Mutating a nanobody against a Bacillaceae transposase IS200-like domain-containing protein

Target sequence: MSWRDDYKNQNYRSRRVLQIVNDHGDEMEIETISIKDHWHVIITICQEKHPFSEYLAEGIDHKSEKAAARKALKKLYQKAYPNQ

Starting nanobody (VHH): QVQLVESGGRLVQTGGSLRLSCAASGDTSNIQAAGWFRQAPGKEREFVAAIILWLDETYYADSVAGRFTISRDNAKNTVALQMNSLKPEDTAIYYCAAKEWNSRTRDYDYWGQGTQVTVSS

In silico complex, binder last:
Amino acid sequence: MSWRDDYKNQNYRSRRVLQIVNDHGDEMEIETISIKDHWHVIITICQEKHPFSEYLAEGIDHKSEKAAARKALKKLYQKAYPNQ
Amino acid sequence: QVQLVESGGRLVQTGGSLRLSCAASGDTSNIQAAGWFRQAPGKEREFVAAIILWLDETYYADSVAGRFTISRDNAKNTVALQMNSLKPEDTAIYYCAAKEWNSRTRDYDYWGQGTQVTVSS
């Protein structure tokens, strides 16, 4: 059974969401989920200025919520802000 | 409920340094981000710096990048802002703010009373 099935069915140990505005003035949503044997982190950026693009990245780590979050954040910034 | 209290604001000369501190009290177990904002007379409140506490990831406004450093001390439940190379345009009331997990708002959930920083030319 995939992690998406577990998430949709609420088969997770914990789920937390943090919403902040980042250093580019864009809304960033960080969702951390503990599922079975790993941490799964999903981060979304919604740009507040034209072109109002949305970006999403995921990170996974079997032991560390921080590690999963850092992987997701690194991927996300490379997508959203490629010249940085 | 969480209370935030800023301290350390004062008058300094251009080129000087100053360290602000933000102490949190109450039930802080769900606080996961903190930040500093400032408001000069006649201007809108502006973002200065933020830290995602559990990641130790920091963010800075372009106007302060390289001059200001946000840091935290979990043992003392405090967040600090080290301000170097101060300029007159840094003159403002500086506010500490904190954000909880699962907050329903885009803005920060708790705010301090502010501390005045004045940079003389």
């Amino acid at each position: 059974m995939s992690w998406r099935d577990d998430y949709k069915n609420q088969n997770y140990r914990s789920r937390r969401v943090l919403q902040i505005v980042n250093d580019h003035g864009d809304e960033m949503e960080i969702e951390t989920i503990s599922i079975k044997d790993h941490w799964h982190v999903i981060i979304t950026i919604c740009q507040e200025k034209h072109p109002f693009s949305e970006y999403l990245a995921e990170g996974i780590d079997h032991k560390s919520e921080k590690a999963a979050a850092r992987k997701a954040l690194k991927k996300l910034y490379q997508k959203a802000y490629p010249n940085q | 409920q969480v209370q935030l209290v800023e301290s350390g604001g004062r008058l300094v000369q251009t080129g000087g340094s100053l360290r602000l501190s933000c102490a949190a009290s109450g039930d802080t177990s769900n606080i996961q981000a903190a930040g500093w904002f400032r408001q000069a007379p006649g201007k809108e409140r502006e973002f200065v710096a933020a830290i995602i506490l559990w990641l130790d990831e920091t963010y800075y406004a372009d106007s302060v990048a390289g001059r200001f450093t946000i840091s935290r001390d979990n043992a003392k439940n405090t967040v600090a802002l080290q301000m170097n190379s101060l300029k007159p345009e840094d003159t403002a009331i500086y506010y500490c703010a904190a954000k909880e997990w699962n907050s329903r708002t885009r803005d920060y959930d708790y705010w301090g009373q502010g501390t005045q920083v004045t940079v003389s030319s």

The site on this IS200-like protein covered a group of strands, mainly target R15 to N22 and E27 to T32, the loop residue D23, and a helical face carrying E65, K66, A69, R70, L73 and Y77. The nanobody's CDR2 initially reached the helix, while CDR3 lay along the strands. Numbering is sequential along each chain and follows no antibody scheme. All structures and outcomes here reflect a computational view of the interface, and nothing was measured at the bench. Mutations were always in the nanobody, each step starting from the best design so far.

Step 1, I52V/E100D, was predicted to impair binding. Binder I52 had rested against target I20, while binder E100 only grazed target L18. The variant could not be placed reliably, so the effects of shortening the two side chains could not be separated.

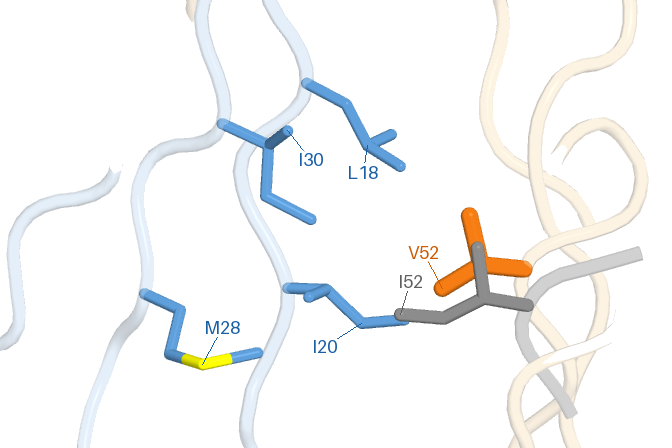
I52V near target L18, I20, M28 and I30, with the old side chain gray, the new one orange and target residues blue. The close-ups each come from a single predicted structure, whose polar contacts are dashed; the text follows the consensus of the predictions, so the two can differ.

Step 2, W54V/Y59N, was favored by the calculation and carried forward. In CDR2, W54 had spread over target T32, E65, K66 and A69, whereas valine touched I30 and E65. Neighboring binder L55 traded target K66 for I30 and L73, and binder Q32 picked up target L18. Position 59 stayed against target D23. The smaller residue at 54 may have let the loop settle onto hydrophobic surface, though neither mutation was tested alone.

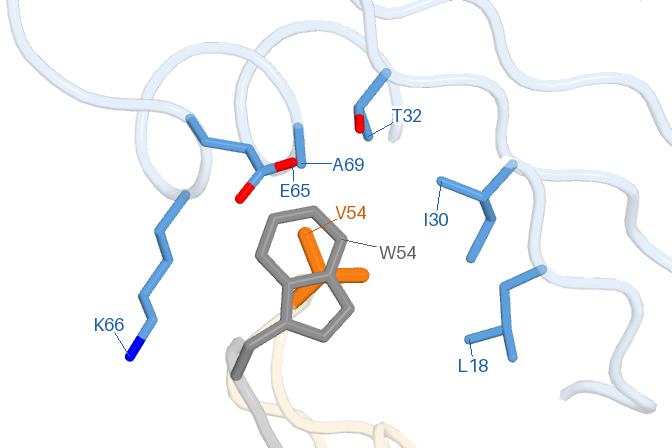
W54V beside target I30, T32, E65, K66 and A69.

Step 3 tried V54W/R106N, and predicted binding was greatly reduced. It restored the bulky ring at 54 and removed a CDR3 arginine that touched target E27 and formed a salt bridge with target E48. No dependable binding arrangement emerged to show which mattered more.

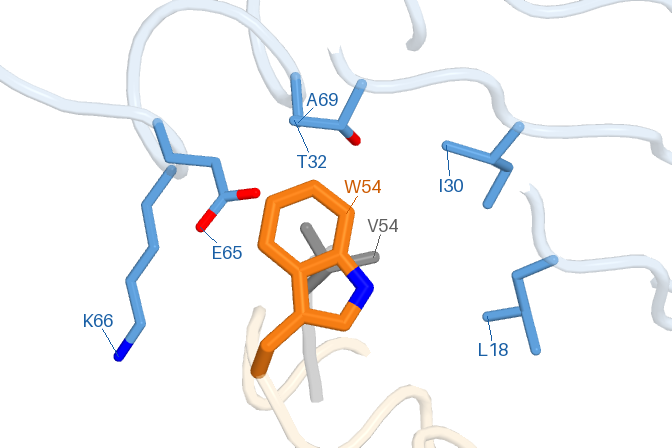
V54W with target I30, T32, E65 and A69.

Step 4, V54G/N59S, was strongly disfavored and left the nanobody's placement uncertain. Glycine has no side chain to replace valine against target I30 and E65, and serine offers less reach toward target D23. Lost packing or a floppier loop could have been responsible.

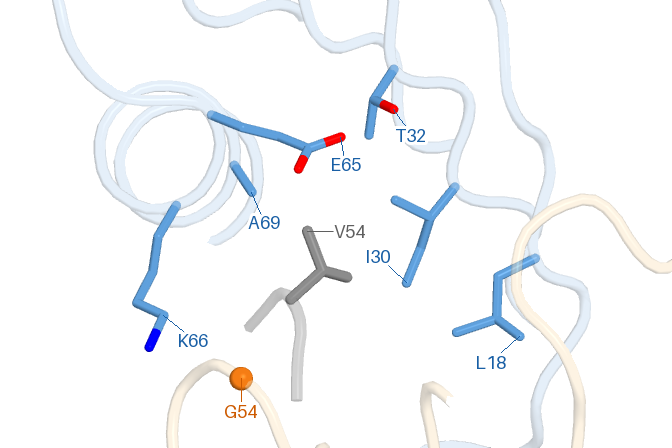
V54G laid onto the earlier design's pose, near target I30 and E65.

Step 5, L53R/V54Y, was predicted to impair binding severely. Binder L53 had only brushed target K66. Arginine may have brought a like charge near that lysine, and tyrosine may have crowded valine's spot, but there was no trustworthy structure to confirm either idea.

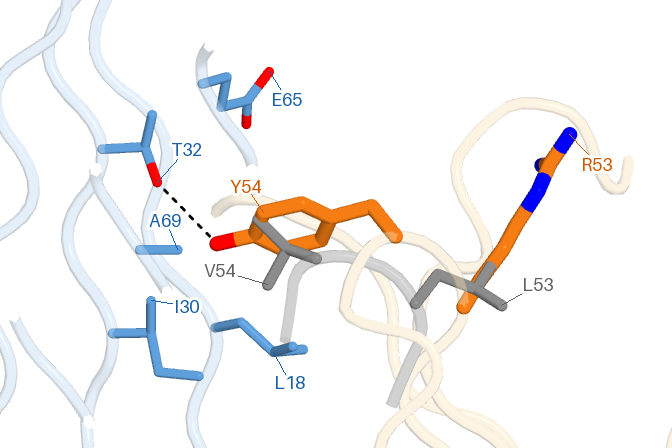
V54Y and L53R with target I30, T32, E65 and A69.

Step 6 made the single mutation W101Q, and predicted binding fell sharply. This CDR3 tryptophan had covered target R16, V17, L18 and T32. With glutamine the model found no convincing complex, suggesting that the broad ring was an anchor on the strands.

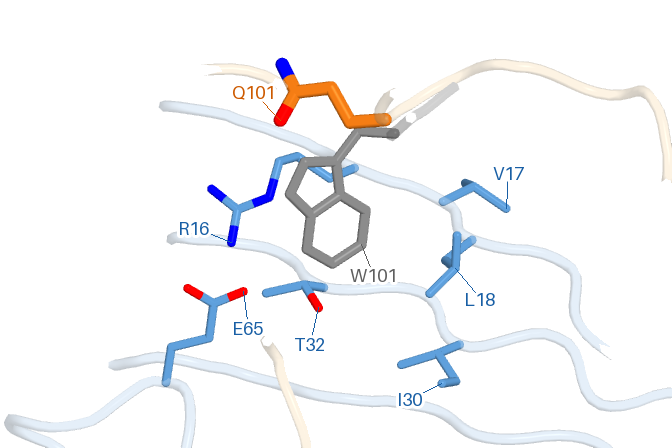
W101Q beside target R16, V17, L18 and T32.

Step 7, N102E, left predicted binding unchanged and was not kept. Like asparagine, glutamate hydrogen-bonded to the backbone of target V17, and it added packing against target R16 and V17. One of the bonds joined backbone to backbone, which may explain why the side chain could be swapped.

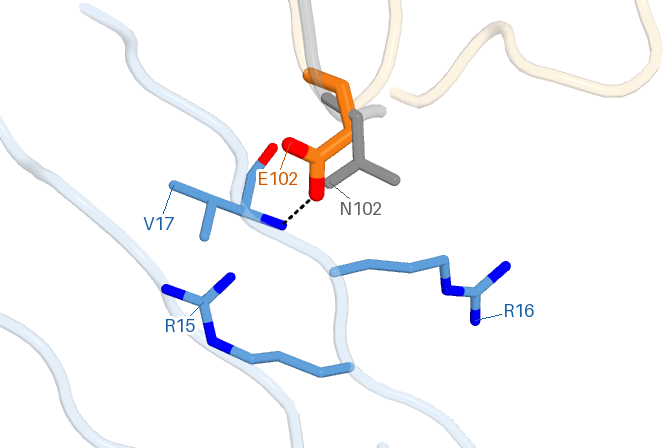
N102E alongside target R15, R16 and V17.

Step 8, D56Q/R106G, was disfavored. Glutamine at 56 still touched target K66 but lost the backbone hydrogen bond to target R70. Glycine at 106 gave up the salt bridge to target E48 and hardly reached the strands. Either loss could have accounted for the decline.

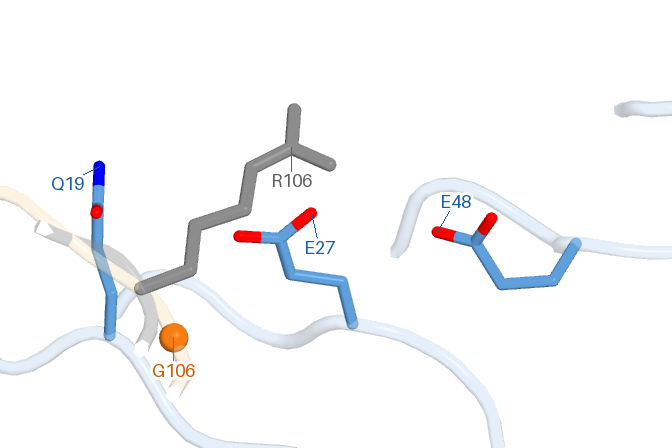
R106G with target Q19, E27 and E48.

Step 9 paired E57Y/R106L, with about the same predicted binding, and neither was retained. Tyrosine at 57 kept the contact with target L73 and added hydrogen bonds to target D23 and Y77. Leucine at 106 lost the salt bridge but lay against target Q19, I20, V21 and E27. Meanwhile binder V54 left target I30 and binder Y108 left target I20, so gains and losses may have canceled.

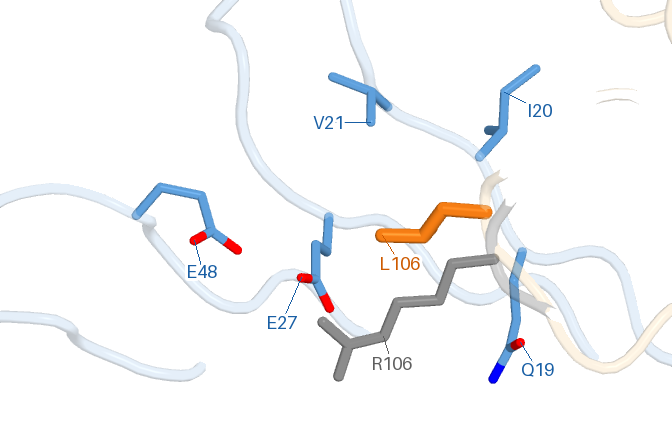
R106L among target Q19, I20, V21, E27 and E48.

Step 10, L53A/L55N, was heavily disfavored, with no reliable placement. Binder L55 had sat against target I30, A69 and L73, a nonpolar patch that would suit an amide poorly. That made L55N the likelier cause, although L53A could have altered the loop.

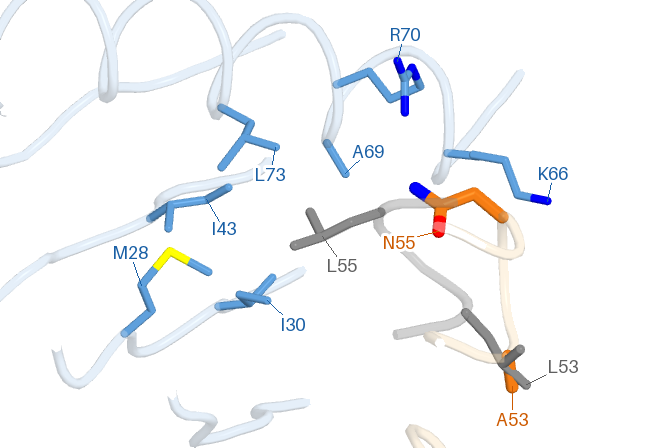
L55N and L53A laid onto the earlier design's pose, near target I30, K66, A69 and L73.

Step 11, L55P/N59F, made no real difference to predicted binding and was set aside. Proline kept a nonpolar surface against target A69 and L73, although it lost target I30 and the backbone hydrogen bond to R70. Phenylalanine at 59 reached target M28 as well as D23, perhaps compensating.

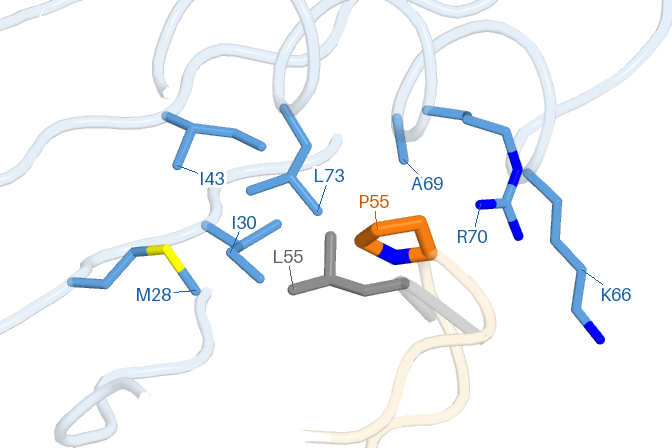
L55P with target I30, A69, R70 and L73.

Step 12, R106Y, was predicted to improve binding greatly and became the best design so far. Tyrosine lay across target Q19, I20, E27 and M28. Binder K99 and T105 also gained hydrogen bonds with target Q19, and K99 now touched target I20. Covering these strands was apparently worth more than the salt bridge to target E48.

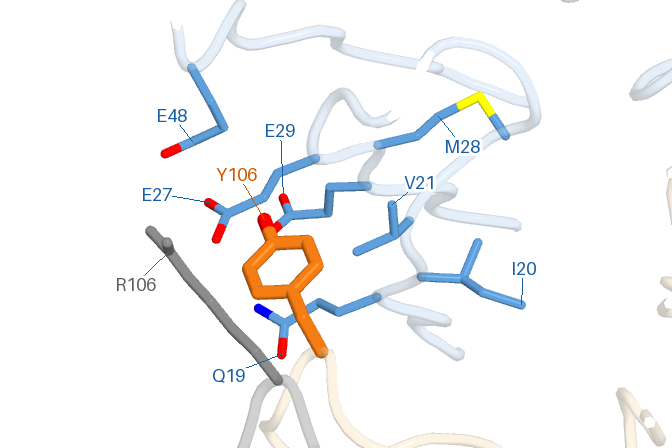
R106Y among target Q19, I20, E27, M28 and E48.

Step 13, E57M, was neutral in the calculation and was not adopted. In the current design, binder E57 formed a salt bridge with target R70 and touched target L73. Methionine gave up both for target D23, so that charge pair seemed dispensable.

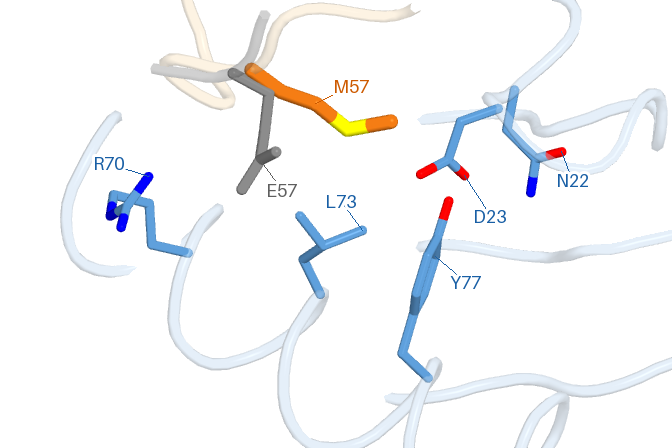
E57M near target D23, R70 and L73.

Step 14 combined E57M/N59Y, and predicted binding was improved, so both were carried forward. Methionine again touched target D23. The restored tyrosine at 59 met target N22 and D23 and hydrogen-bonded to the backbone of target V21, whereas asparagine had reached only D23. Since E57M alone had been neutral, the gain pointed to tyrosine, at least alongside M57.

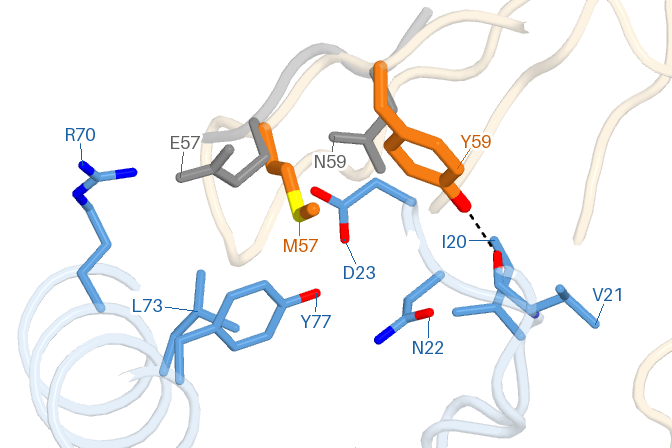
N59Y and E57M with target V21, N22, D23 and R70.

Step 15, L53Q/V54W, greatly reduced predicted binding. Glutamine at 53 made no consistent contact. Tryptophan reached target I30, T32, E65 and A69, but binder L55 lost target I30 and L73, and binder Q32 lost target L18. This undid gains from step 2, again suggesting that bulk at 54 cost its neighbors their packing.

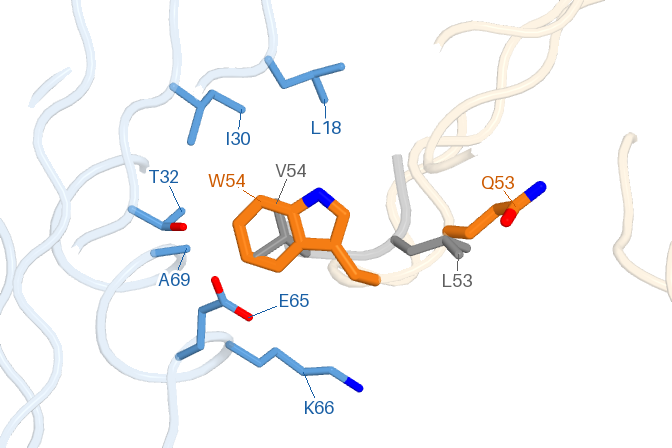
V54W and L53Q near target I30, T32, E65 and K66.

Step 16, L55Y, was strongly disfavored by the calculation. Tyrosine made new hydrogen bonds to target T32 and E65 but lacked leucine's contact with target L73. Binder Y59 also lost its bond to target V21, and binder Q32 came off target L18. The larger ring probably shifted the interface at a cost its new bonds could not repay.

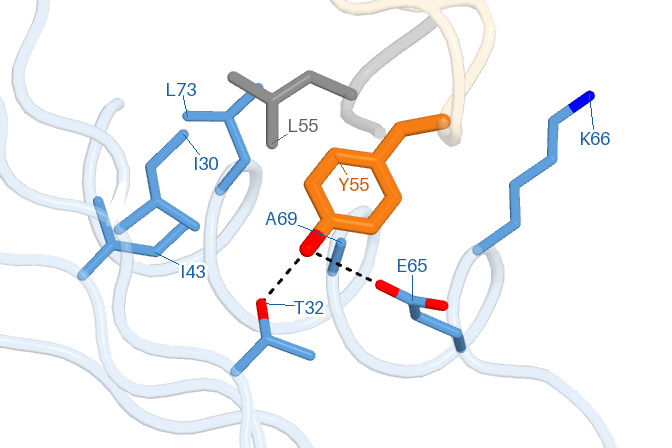
L55Y among target I30, T32, E65, A69 and L73.

Step 17, M57W/W101K, was predicted to impair binding by a wide margin. Tryptophan at 57 added target L73 and Y77, while binder D56 lost its backbone hydrogen bond to target R70. Lysine at 101 retained only target R16, placing two positive charges together. Given step 6, losing W101 was the likelier problem.

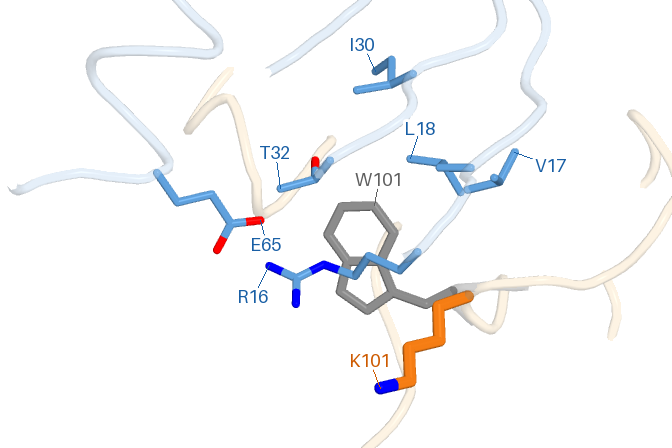
W101K beside target R16, V17, L18 and T32.

Step 18, T105S, left predicted binding essentially unchanged, and threonine stayed. Both residues made the same backbone hydrogen bond with target Q19, so threonine's methyl group appeared to add little.

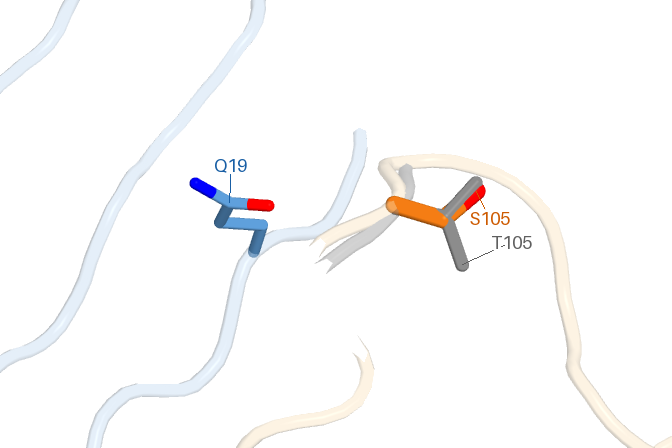
T105S next to target Q19.

Step 19, Y106L, was neither favored nor disfavored, and tyrosine stayed. Leucine lost target M28 but still covered Q19, I20 and E27, suggesting that an aromatic ring was not essential. Leucine had only matched arginine in step 9, but there it came with E57Y in a different background, and the contacts did not settle the discrepancy.

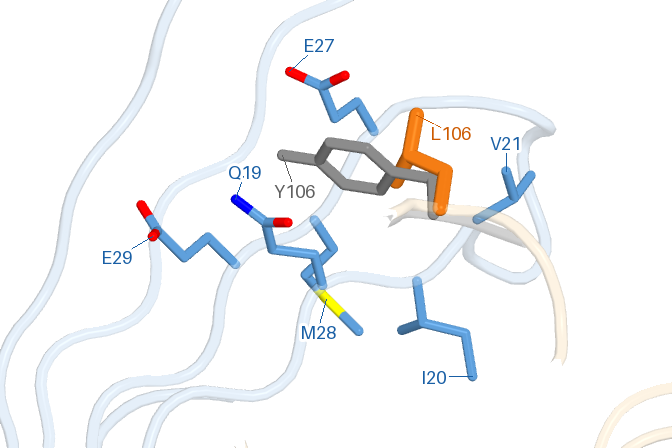
Y106L with target Q19, I20, E27 and M28.

The best design overall came from step 14 and carried W54V/E57M/R106Y, with position 59 back at its original tyrosine. Its predicted binding was far better than that of the starting nanobody, and its interface was modelled with confidence.

Final sequence: QVQLVESGGRLVQTGGSLRLSCAASGDTSNIQAAGWFRQAPGKEREFVAAIILVLDMTYYADSVAGRFTISRDNAKNTVALQMNSLKPEDTAIYYCAAKEWNSRTYDYDYWGQGTQVTVSS

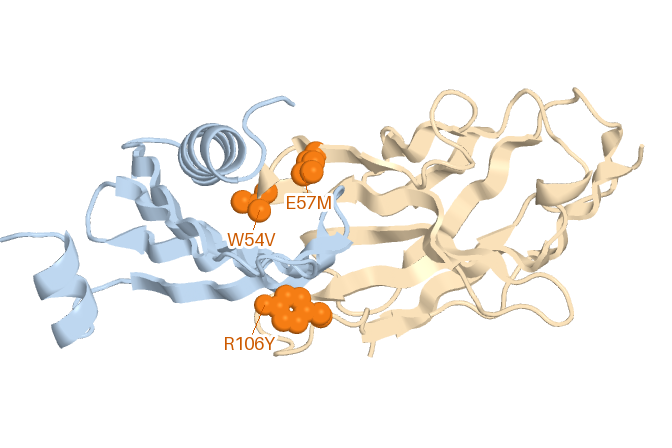
The whole final complex, with the target pale blue, the binder pale orange and side chains that differ from the start as orange spheres.

Against this target, the predictions favored broad side chains on the strands and compact nonpolar ones where the strands meet the helix. In CDR3, that meant tryptophan at 101 over target R16, V17, L18 and T32, and tyrosine at 106 over target Q19, I20 and E27, with leucine comparable in the final background. Binder K99, N102 and T105 added hydrogen bonds involving backbone atoms, and 102 and 105 each tolerated the substitution tried. In CDR2, the calculation favored valine at 54, leucine at 55 against target I30, A69 and L73, and tyrosine at 59 reaching the backbone of target V21. Position 57 appeared permissive, and the salt bridges from 57 and 106 were not needed.

The predictions argued against replacing binder W101 with a polar or positive residue and against tyrosine at 55. From paired mutations only, they also argued against large aromatics or glycine at 54, asparagine at 55, and short residues at 106. Extra contacts at one position were a poor bargain when other binder residues lost their hold on the target.